User: An aspartate sits among threonine and valine side chains on the beta strands of my target, a MaoC-like domain-containing protein from Pseudomonadota. How does my 69-residue minibinder meet that surface?

Target: MSDVLARLQADKGVTHHSDWLTVDQAMINRFADATMDWQHIHVDPERARETRFGGTIAHGFLVLSLLSHLEEKTTAARLPDIKIGVNYGFDRVRFVSPVKAGSRIRSVSTLRSVKEKNPRHFEQTQDICVEIEGQDKPAVVATWVTQFFV

Starting binder: GLYFSKKVIELFEEYFKQSKDFSYDKFMEKFDAAGDFDDDERDDAIVLGIRLQELKEEGKLDEDYFKRQ

The predicted pose of the binder on its target:
């Protein structure tokens, strides 16, 4: 077993969490513009106030897309010798709770499995919760598959 | 508890009583091996398991604390 693989196997089941990140209306609006998803629940506070959300909410995909940023420190600590990491997919994604504009979120993750597909080429699977400050229910529950080269 | 399904909480309680320790990796192996949980229960198991591992690493995990989940 390579030194990289052995280090990763030892990290299985250990939790890591990100710093808190504020998801504000400006961020939501920029994501709406980038994805052409201008539904009123995301970008129109007056109309969104009249919905069950009581205000605008982040796109589920915005919250999911933030994982790379939220997990940046965990990735650097786990894989100091990484040359390239790529988003390979998800085994599972659930958008559990809405993230209201102005909420703070963070990721909490654990490495579930890792395998060496080819020399210096690894695939890892992480279980991740994106937590919302002050709430018991997370925004997102995901099992994220990434590949990396060392 | 208020967030997690009773079935998932009971699985944790059985696991903790038998081992007197928690390991996310081993808990999820037991969960996956049982194979009789729906999608919502799997989400709960991931959320609960991560939270418990965090508490263990902080030295705050005990049987009584967890029964209120």
């Amino acid at each position: 077993m390579s030194d990289v693989l052995a280090r990763l196997q030892a990290d299985k089941g250990v939790t890591h969490h990100s710093d808190w990140l504020t998801v504000d209306q400006a961020m939501i609006n920029r994501f709406a513009d980038a994805t052409m998803d201008w539904q009123h629940i995301h970008v129109d506070p007056e109309r969104a106030r009249e919905t069950r959300f009581g205000g605008t909410i982040a796109h589920g995909f915005l919250v999911l897309s933030l994982l790379s940023h939220l997990e940046e420190k965990t990735t650097a600590a786990r894989l100091p010798d990484i040359k390239i990491g790529v988003n390979y997919g998800f085994d599972r994604v659930r958008f559990v709770s809405p993230v209201k504009a102005g909420s703070r979120i963070r990721s909490v993750s654990t490495l579930r499995s890792v395998k060496e597909k080819n020399p210096r080429h690894f695939e890892q699977t992480q279980d991740i919760c994106v937590e919302i400050e002050g709430q018991d229910k997370p925004a997102v529950v995901a099992t994220w598959v990434t590949q990396f080269f060392v | 508890g208020l967030y997690f399904s009773k079935k998932v909480i009971e699985l944790f309680e059985e696991y903790f009583k038998q081992s007197k320790d928690f390991s996310y990796d081993k808990f999820m192996e037991k969960f996956d091996a049982a194979g009789d949980f729906d999608d919502d229960e799997r989400d709960d198991a991931i959320v609960l398991g991560i939270r418990l591992q965090e508490l263990k690493e902080e030295g705050k995990l005990d049987e009584d604390y967890f029964k209120r989940q």

Expert: Binder helix 2 hydrogen-bonds to that aspartate, target D127, through Y24. Helix 3 lies across the strands, with its acidic start near target R92 and R94 and its far end near target T15. All structures and binding changes here are computed predictions, not measurements.

User: True or false: mutating Y to Q at position 24 and D to Q at position 43 changes binding very little.

Expert: False; predicted binding deteriorates. Binder Y24 rests against target G13, T110 and D127, while binder D43 forms a salt bridge with target R92. Glutamine supplies neither the ring nor the charge. Either loss could matter, but this candidate cannot be placed reliably on the target.

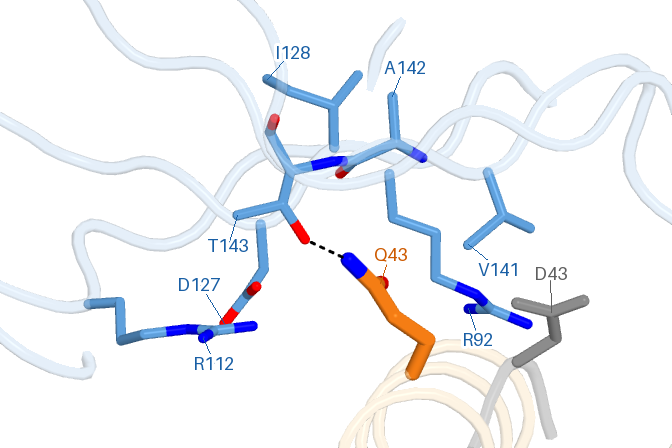
D to Q at position 43 near target R92 and V141, with the old side chain gray, the new one orange and target residues blue. Throughout, dashed lines are the polar contacts of just the one model drawn; the text follows the consensus of the predictions, so the two can differ.

User: Is E to T at position 54 bad news for binding?

Expert: No, it is predicted to be very good news. On helix 3, binder E54 touches target T15 but lies near another negative charge, target E131. Threonine hydrogen-bonds to T15 and presumably relieves the repulsion. A few contacts disappear elsewhere, yet this becomes the best design so far, and the mutation carries forward.

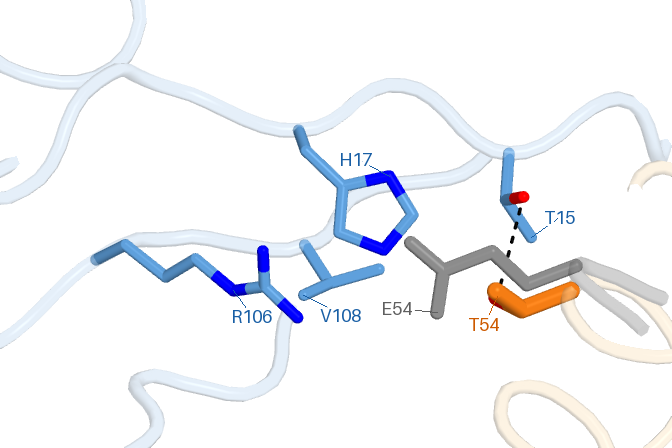
E to T at position 54, with target T15, H17, R106 and V108.

User: Would you expect D to E at position 43 with R to I at position 51 to help engagement?

Expert: No, they should hinder it severely. Binder D43 pairs with target R92, and binder R51 holds target D136 by a salt bridge and a backbone hydrogen bond. Glutamate keeps the charge but adds length, while isoleucine can make neither bond. No dependable arrangement emerges to show which matters more.

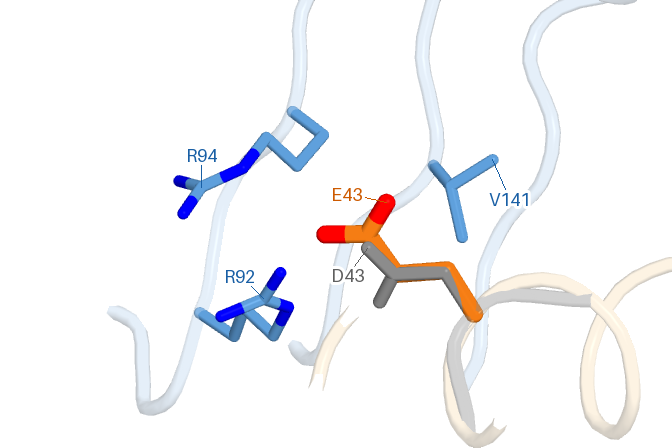
D to E at position 43, overlaid on the earlier design's pose, with target R92, R94 and V141.

User: With Y to N at position 24, is binding tighter or looser than for the best design so far?

Expert: Much looser, by prediction. Asparagine hydrogen-bonds to target T110, but gives up the tyrosine's bond to target D127 and its packing against G13 and T110. Binder I50 loses some packing too. The ring's reach and bulk probably help seat both helices.

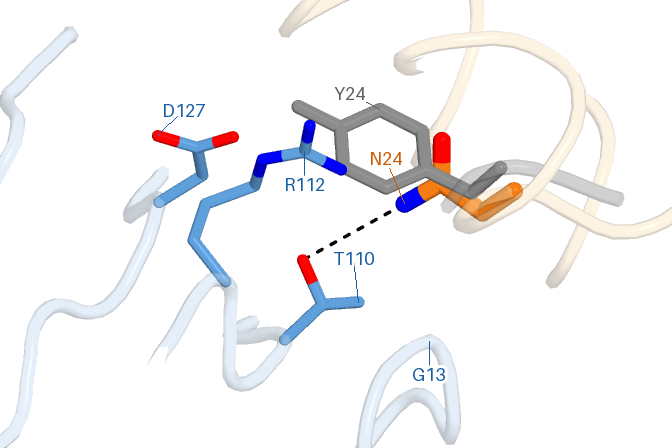
Y to N at position 24, with target G13, T110, R112 and D127.

User: True or false: D to Y at position 43 makes little difference.

Expert: False; modelled binding weakens. Tyrosine spreads over target R92, V93, R94 and V141 and bonds to the V93 backbone, but the salt bridge from this position to R92 is gone. Beside these arginines, added surface apparently cannot replace a negative charge.

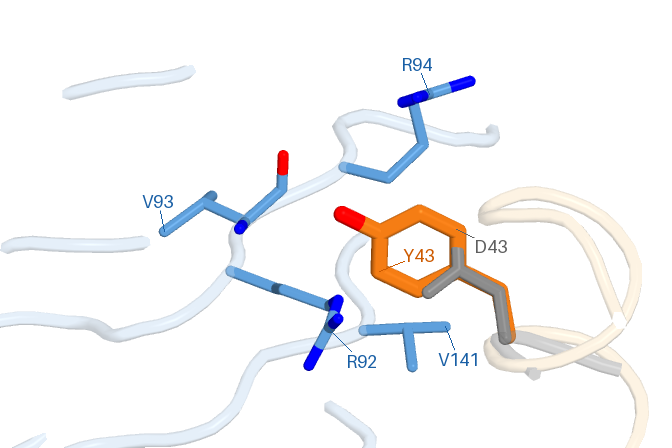
D to Y at position 43, with target R92, V93, R94 and V141.

User: Is I to R at position 50 bad news?

Expert: Yes, very bad news in the prediction. Binder I50, midway along helix 3, sits against target V108, T110 and D127. Arginine pairs with target E131 but approaches positively charged target R106. The binder shifts, and its Y24 loses hold of target T110 and D127, suggesting that a long, charged side chain fits poorly here.

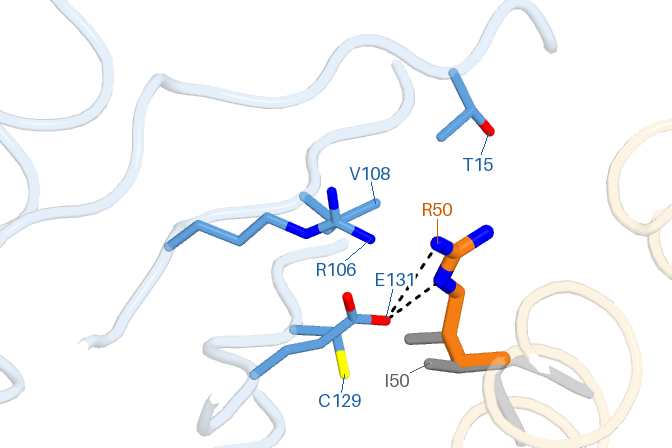
I to R at position 50, with the old binder overlaid on the new pose near target R106, V108, C129 and E131.

User: Should Y to R at position 3 with E to D at position 57 help the binder engage?

Expert: No, they should hinder it. In the binder's opening loop, Y3 leans on target K137, whereas arginine finds no lasting partner. Binder E57 hydrogen-bonds to the backbone and side chain of target T15, which the shorter aspartate hardly reaches. Either loss may be responsible.

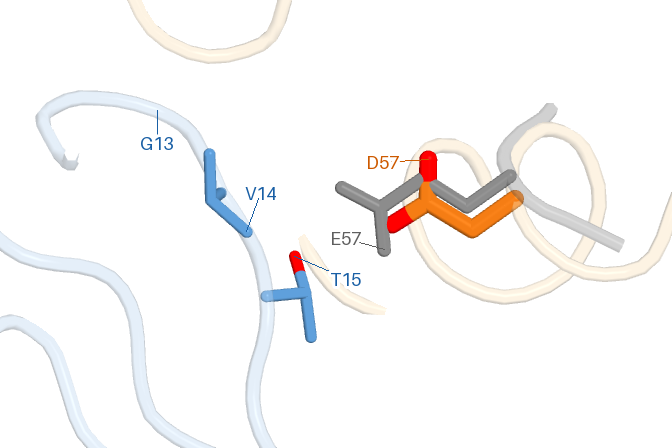
E to D at position 57, with target G13, V14 and T15.

User: Does D to E at position 43 with V to L at position 47 tighten or loosen binding?

Expert: It is predicted to loosen it greatly. Binder V47 nestles against target C129, P138 and V141, one helical turn from binder D43. Both mutations preserve chemistry while adding length, so crowding is plausible, though the candidate's placement is too uncertain to confirm it.

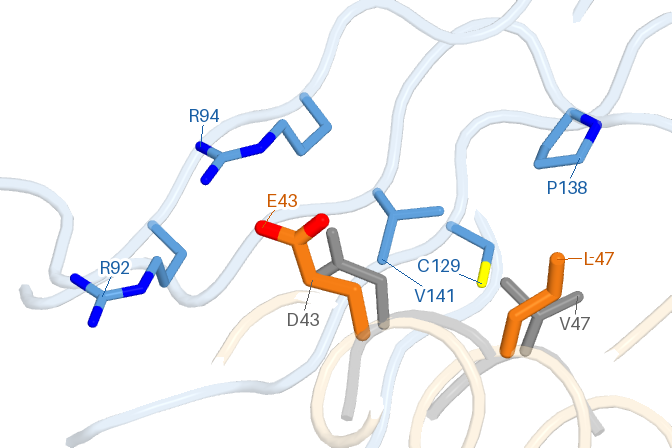
D to E at position 43 and V to L at position 47, with target R92, R94, C129, P138 and V141.

User: True or false: I to L at position 50 with R to Q at position 51 leaves binding much the same.

Expert: False; computed binding declines. Leucine keeps target V108 and T110 but trades D127 for I128 and C129. Glutamine only grazes target D136, losing the arginine's salt bridge and hydrogen bond. Their effects cannot be separated.

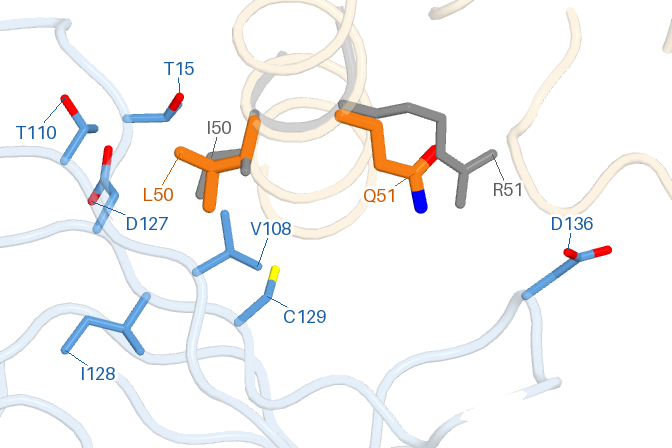
I to L at position 50 and R to Q at position 51, with target V108, T110, C129 and D136.

User: Is it bad news to combine D to N at position 39, D to S at position 43 and E to R at position 57?

Expert: Yes, predicted binding falls sharply. Both binder aspartates form salt bridges with target R92, which neutral replacements cannot do, and the residue bonding to target T15 reverses charge. No credible complex emerges, so the new contacts are unknown.

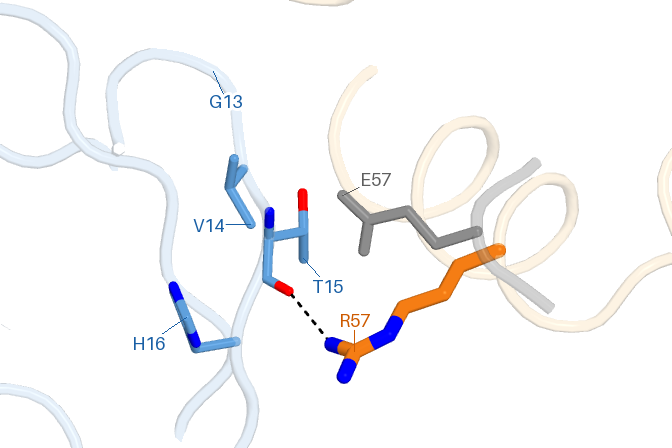
E to R at position 57, with target G13, V14, T15 and H16.

User: Would you expect I to Q at position 50 with E to Q at position 57 to help?

Expert: Yes, they should help. Where isoleucine only packs, binder Q50 hydrogen-bonds to target T110 and the backbones of V108 and D127. Binder Q57 retains the bond to the target T15 backbone. An amide both donates and accepts hydrogen bonds, which may suit these strands, although neither mutation is isolated. Both join T54 in the best design so far.

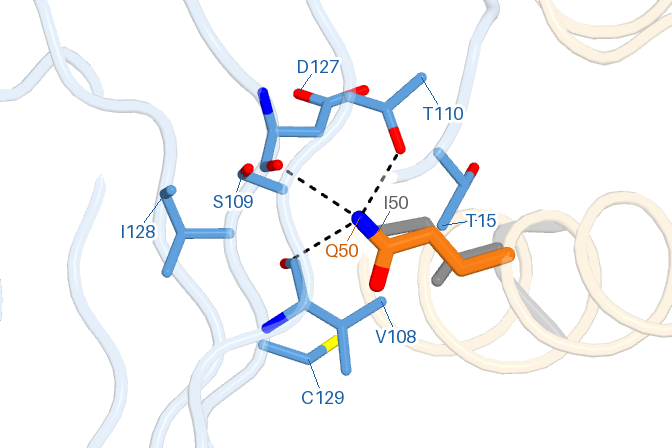
I to Q at position 50, with target V108, T110 and D127.

User: Is binding tighter or looser with L to Q at position 2, R to H at position 51 and T to H at position 54?

Expert: Neither; it is predicted to be about the same. Binder L2 only brushes target D136, so glutamine has little to lose. Binder H51 drops the bond to that residue's backbone, and H54 touches target H17 without threonine's hydrogen bond. The contacts do not explain why these losses are tolerated. The mutations are not kept.

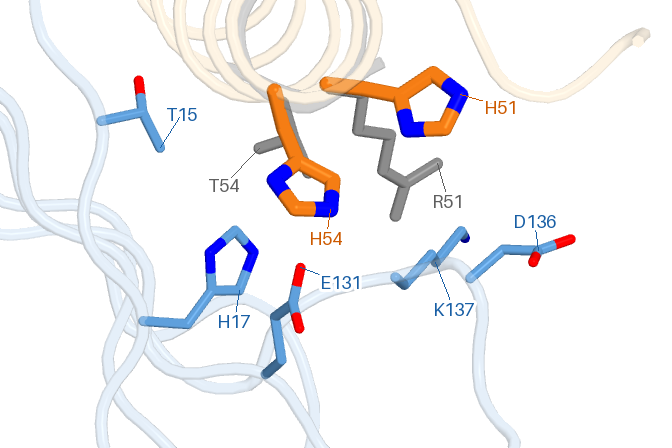
T to H at position 54 and R to H at position 51, with target T15, H17, E131 and D136.

User: True or false: Y to D at position 3, D to N at position 25 and F to L at position 66 together change little.

Expert: False; predicted binding improves. On helix 2, binder D25 touches target K12 and forms a salt bridge with R112. Asparagine instead hydrogen-bonds to the target's L111 and R112 backbones and the R112 side chain. That may explain the gain, but binder positions 3 and 66, without stable target contacts before or after, could contribute indirectly. All three carry forward.

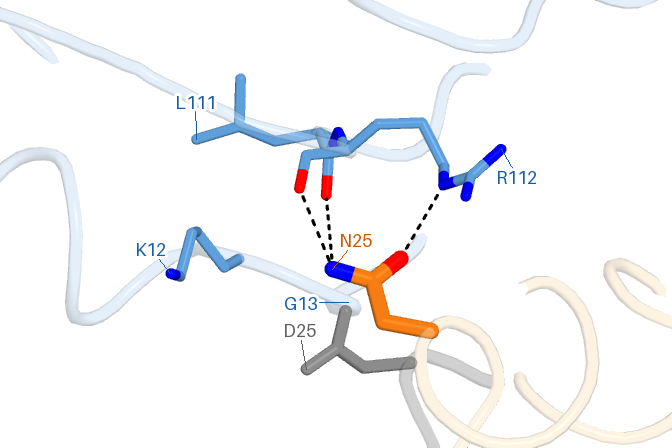
D to N at position 25, with target K12, G13, L111 and R112.

User: Are F to Y at position 12, Q to K at position 18 and Q to A at position 53 bad news?

Expert: Yes, the prediction worsens. Binder positions 12 and 18, on helix 1, stay out of the interface. Binder Q53 bonds to the target G13 backbone and rests on T15, while alanine scarcely reaches either, making it the likeliest cause.

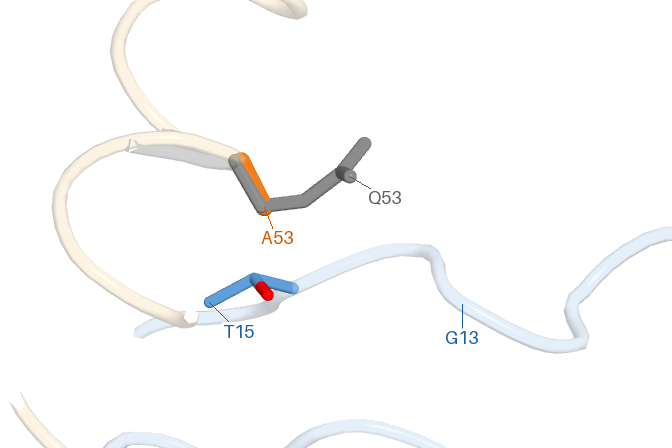
Q to A at position 53, with target G13 and T15.

User: Would Q to A at position 53 help alongside Q to N at position 69?

Expert: No, this pair should hinder engagement. Binder position 69 has no lasting target contact either way, and alanine again forfeits the bond to target G13. Two setbacks sharing this mutation strengthen the case for Q53, though binder N25 also loses a hydrogen bond in each.

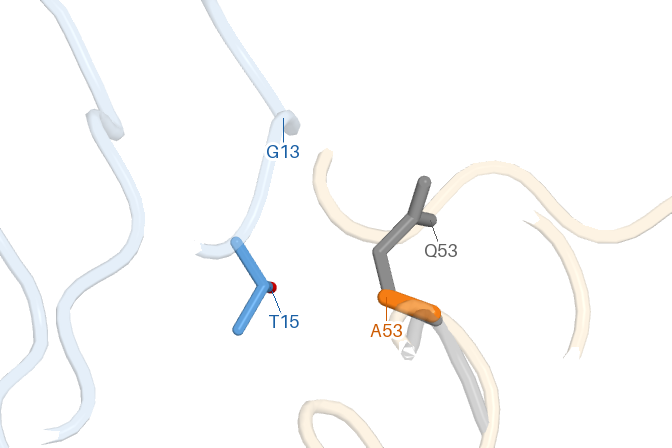
Q to A at position 53, beside target G13 and T15.

User: Do S to N at position 23 and E to P at position 63 make binding tighter or looser?

Expert: Neither; the candidate is expected to bind about as well. Both are binder loop positions with no regular target partner before or after. Binder D32 loses its salt bridge to target R112 at no evident cost. The best design so far stands.

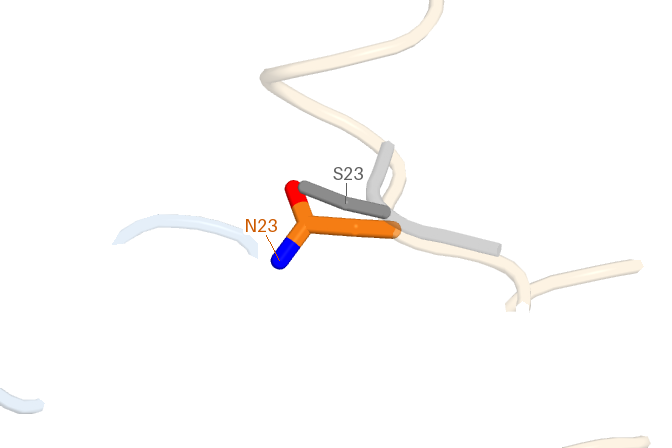
S to N at position 23, with no target residue near enough to draw.

User: True or false: E to D at position 29 changes binding very little.

Expert: True, according to the prediction. On helix 2, aspartate turns a glancing contact with target R112 into a salt bridge, while binder D39 loses its own to target R92. The changes may offset each other, and the mutation is not adopted.

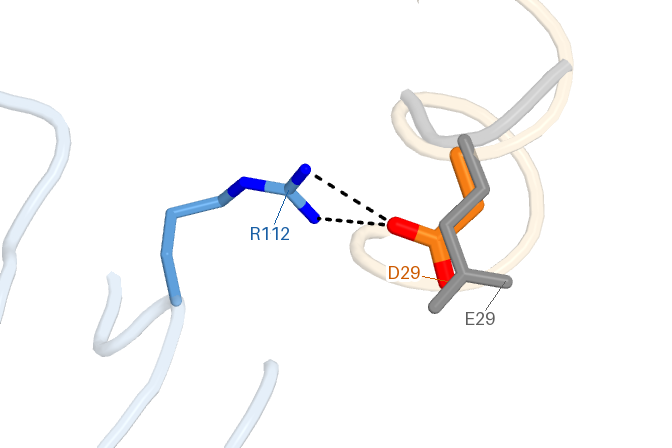
E to D at position 29, with target R112.

User: Are N to W at position 25, E to Y at position 29 and Q to L at position 50 bad news?

Expert: Yes, modelled binding is far weaker. Binder W25 lies against target K12 and R112, Y29 has no settled contact, and L50 covers target V108, T110, I128 and C129. The hydrogen bonds from both amides vanish, and hydrophobic packing seems a poor substitute, though no single mutation can be blamed.

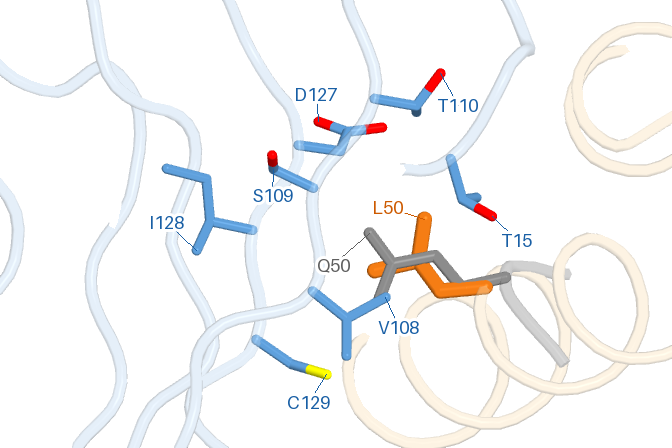
Q to L at position 50, with target V108, T110, D127, I128 and C129.

User: Which design comes out best overall?

Expert: The one combining Y to D at position 3, D to N at position 25, I to Q at position 50, E to T at position 54, E to Q at position 57 and F to L at position 66. It is predicted to bind far better than the start, with a confidently modelled interface.

Final binder: GLDFSKKVIELFEEYFKQSKDFSYNKFMEKFDAAGDFDDDERDDAIVLGQRLQTLKQEGKLDEDYLKRQ

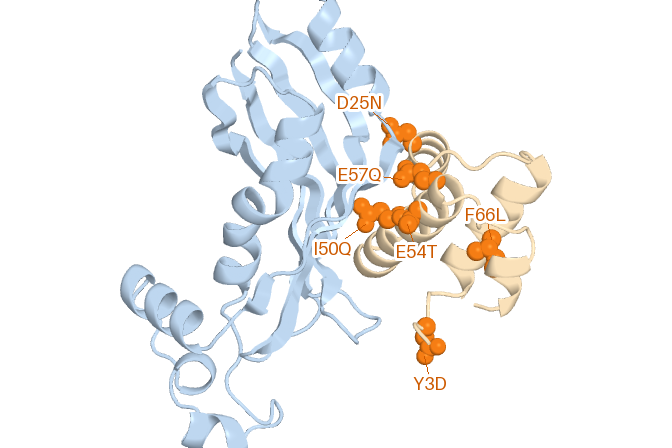
The whole final complex, with the target pale blue, the binder pale orange and side chains that differ from the start as orange spheres.

User: What does this target want from a binder?

Expert: The predictions favor neutral hydrogen-bonding side chains along the strands. Binder N25 meets target L111 and R112, binder Q50 meets target V108, T110 and D127, and binder Q53 and Q57 reach the target backbone at G13 and T15. Support for those comes from combined mutations. The clearest single gain is threonine replacing glutamate at binder position 54, near target E131.

They also favor keeping the binder's aromatic Y24 against target T110 and D127, and its short, acidic D43 beside target R92. Binder I46 and V47 supply compact hydrophobic packing near target V141 and P138, though neither is varied alone.

They disfavor a small amide at binder position 24, loss of the charge at 43, arginine at 50, glutamate at 54 and probably alanine at 53. Larger hydrophobic side chains appear not to repay the loss of well-placed hydrogen bonds or salt bridges.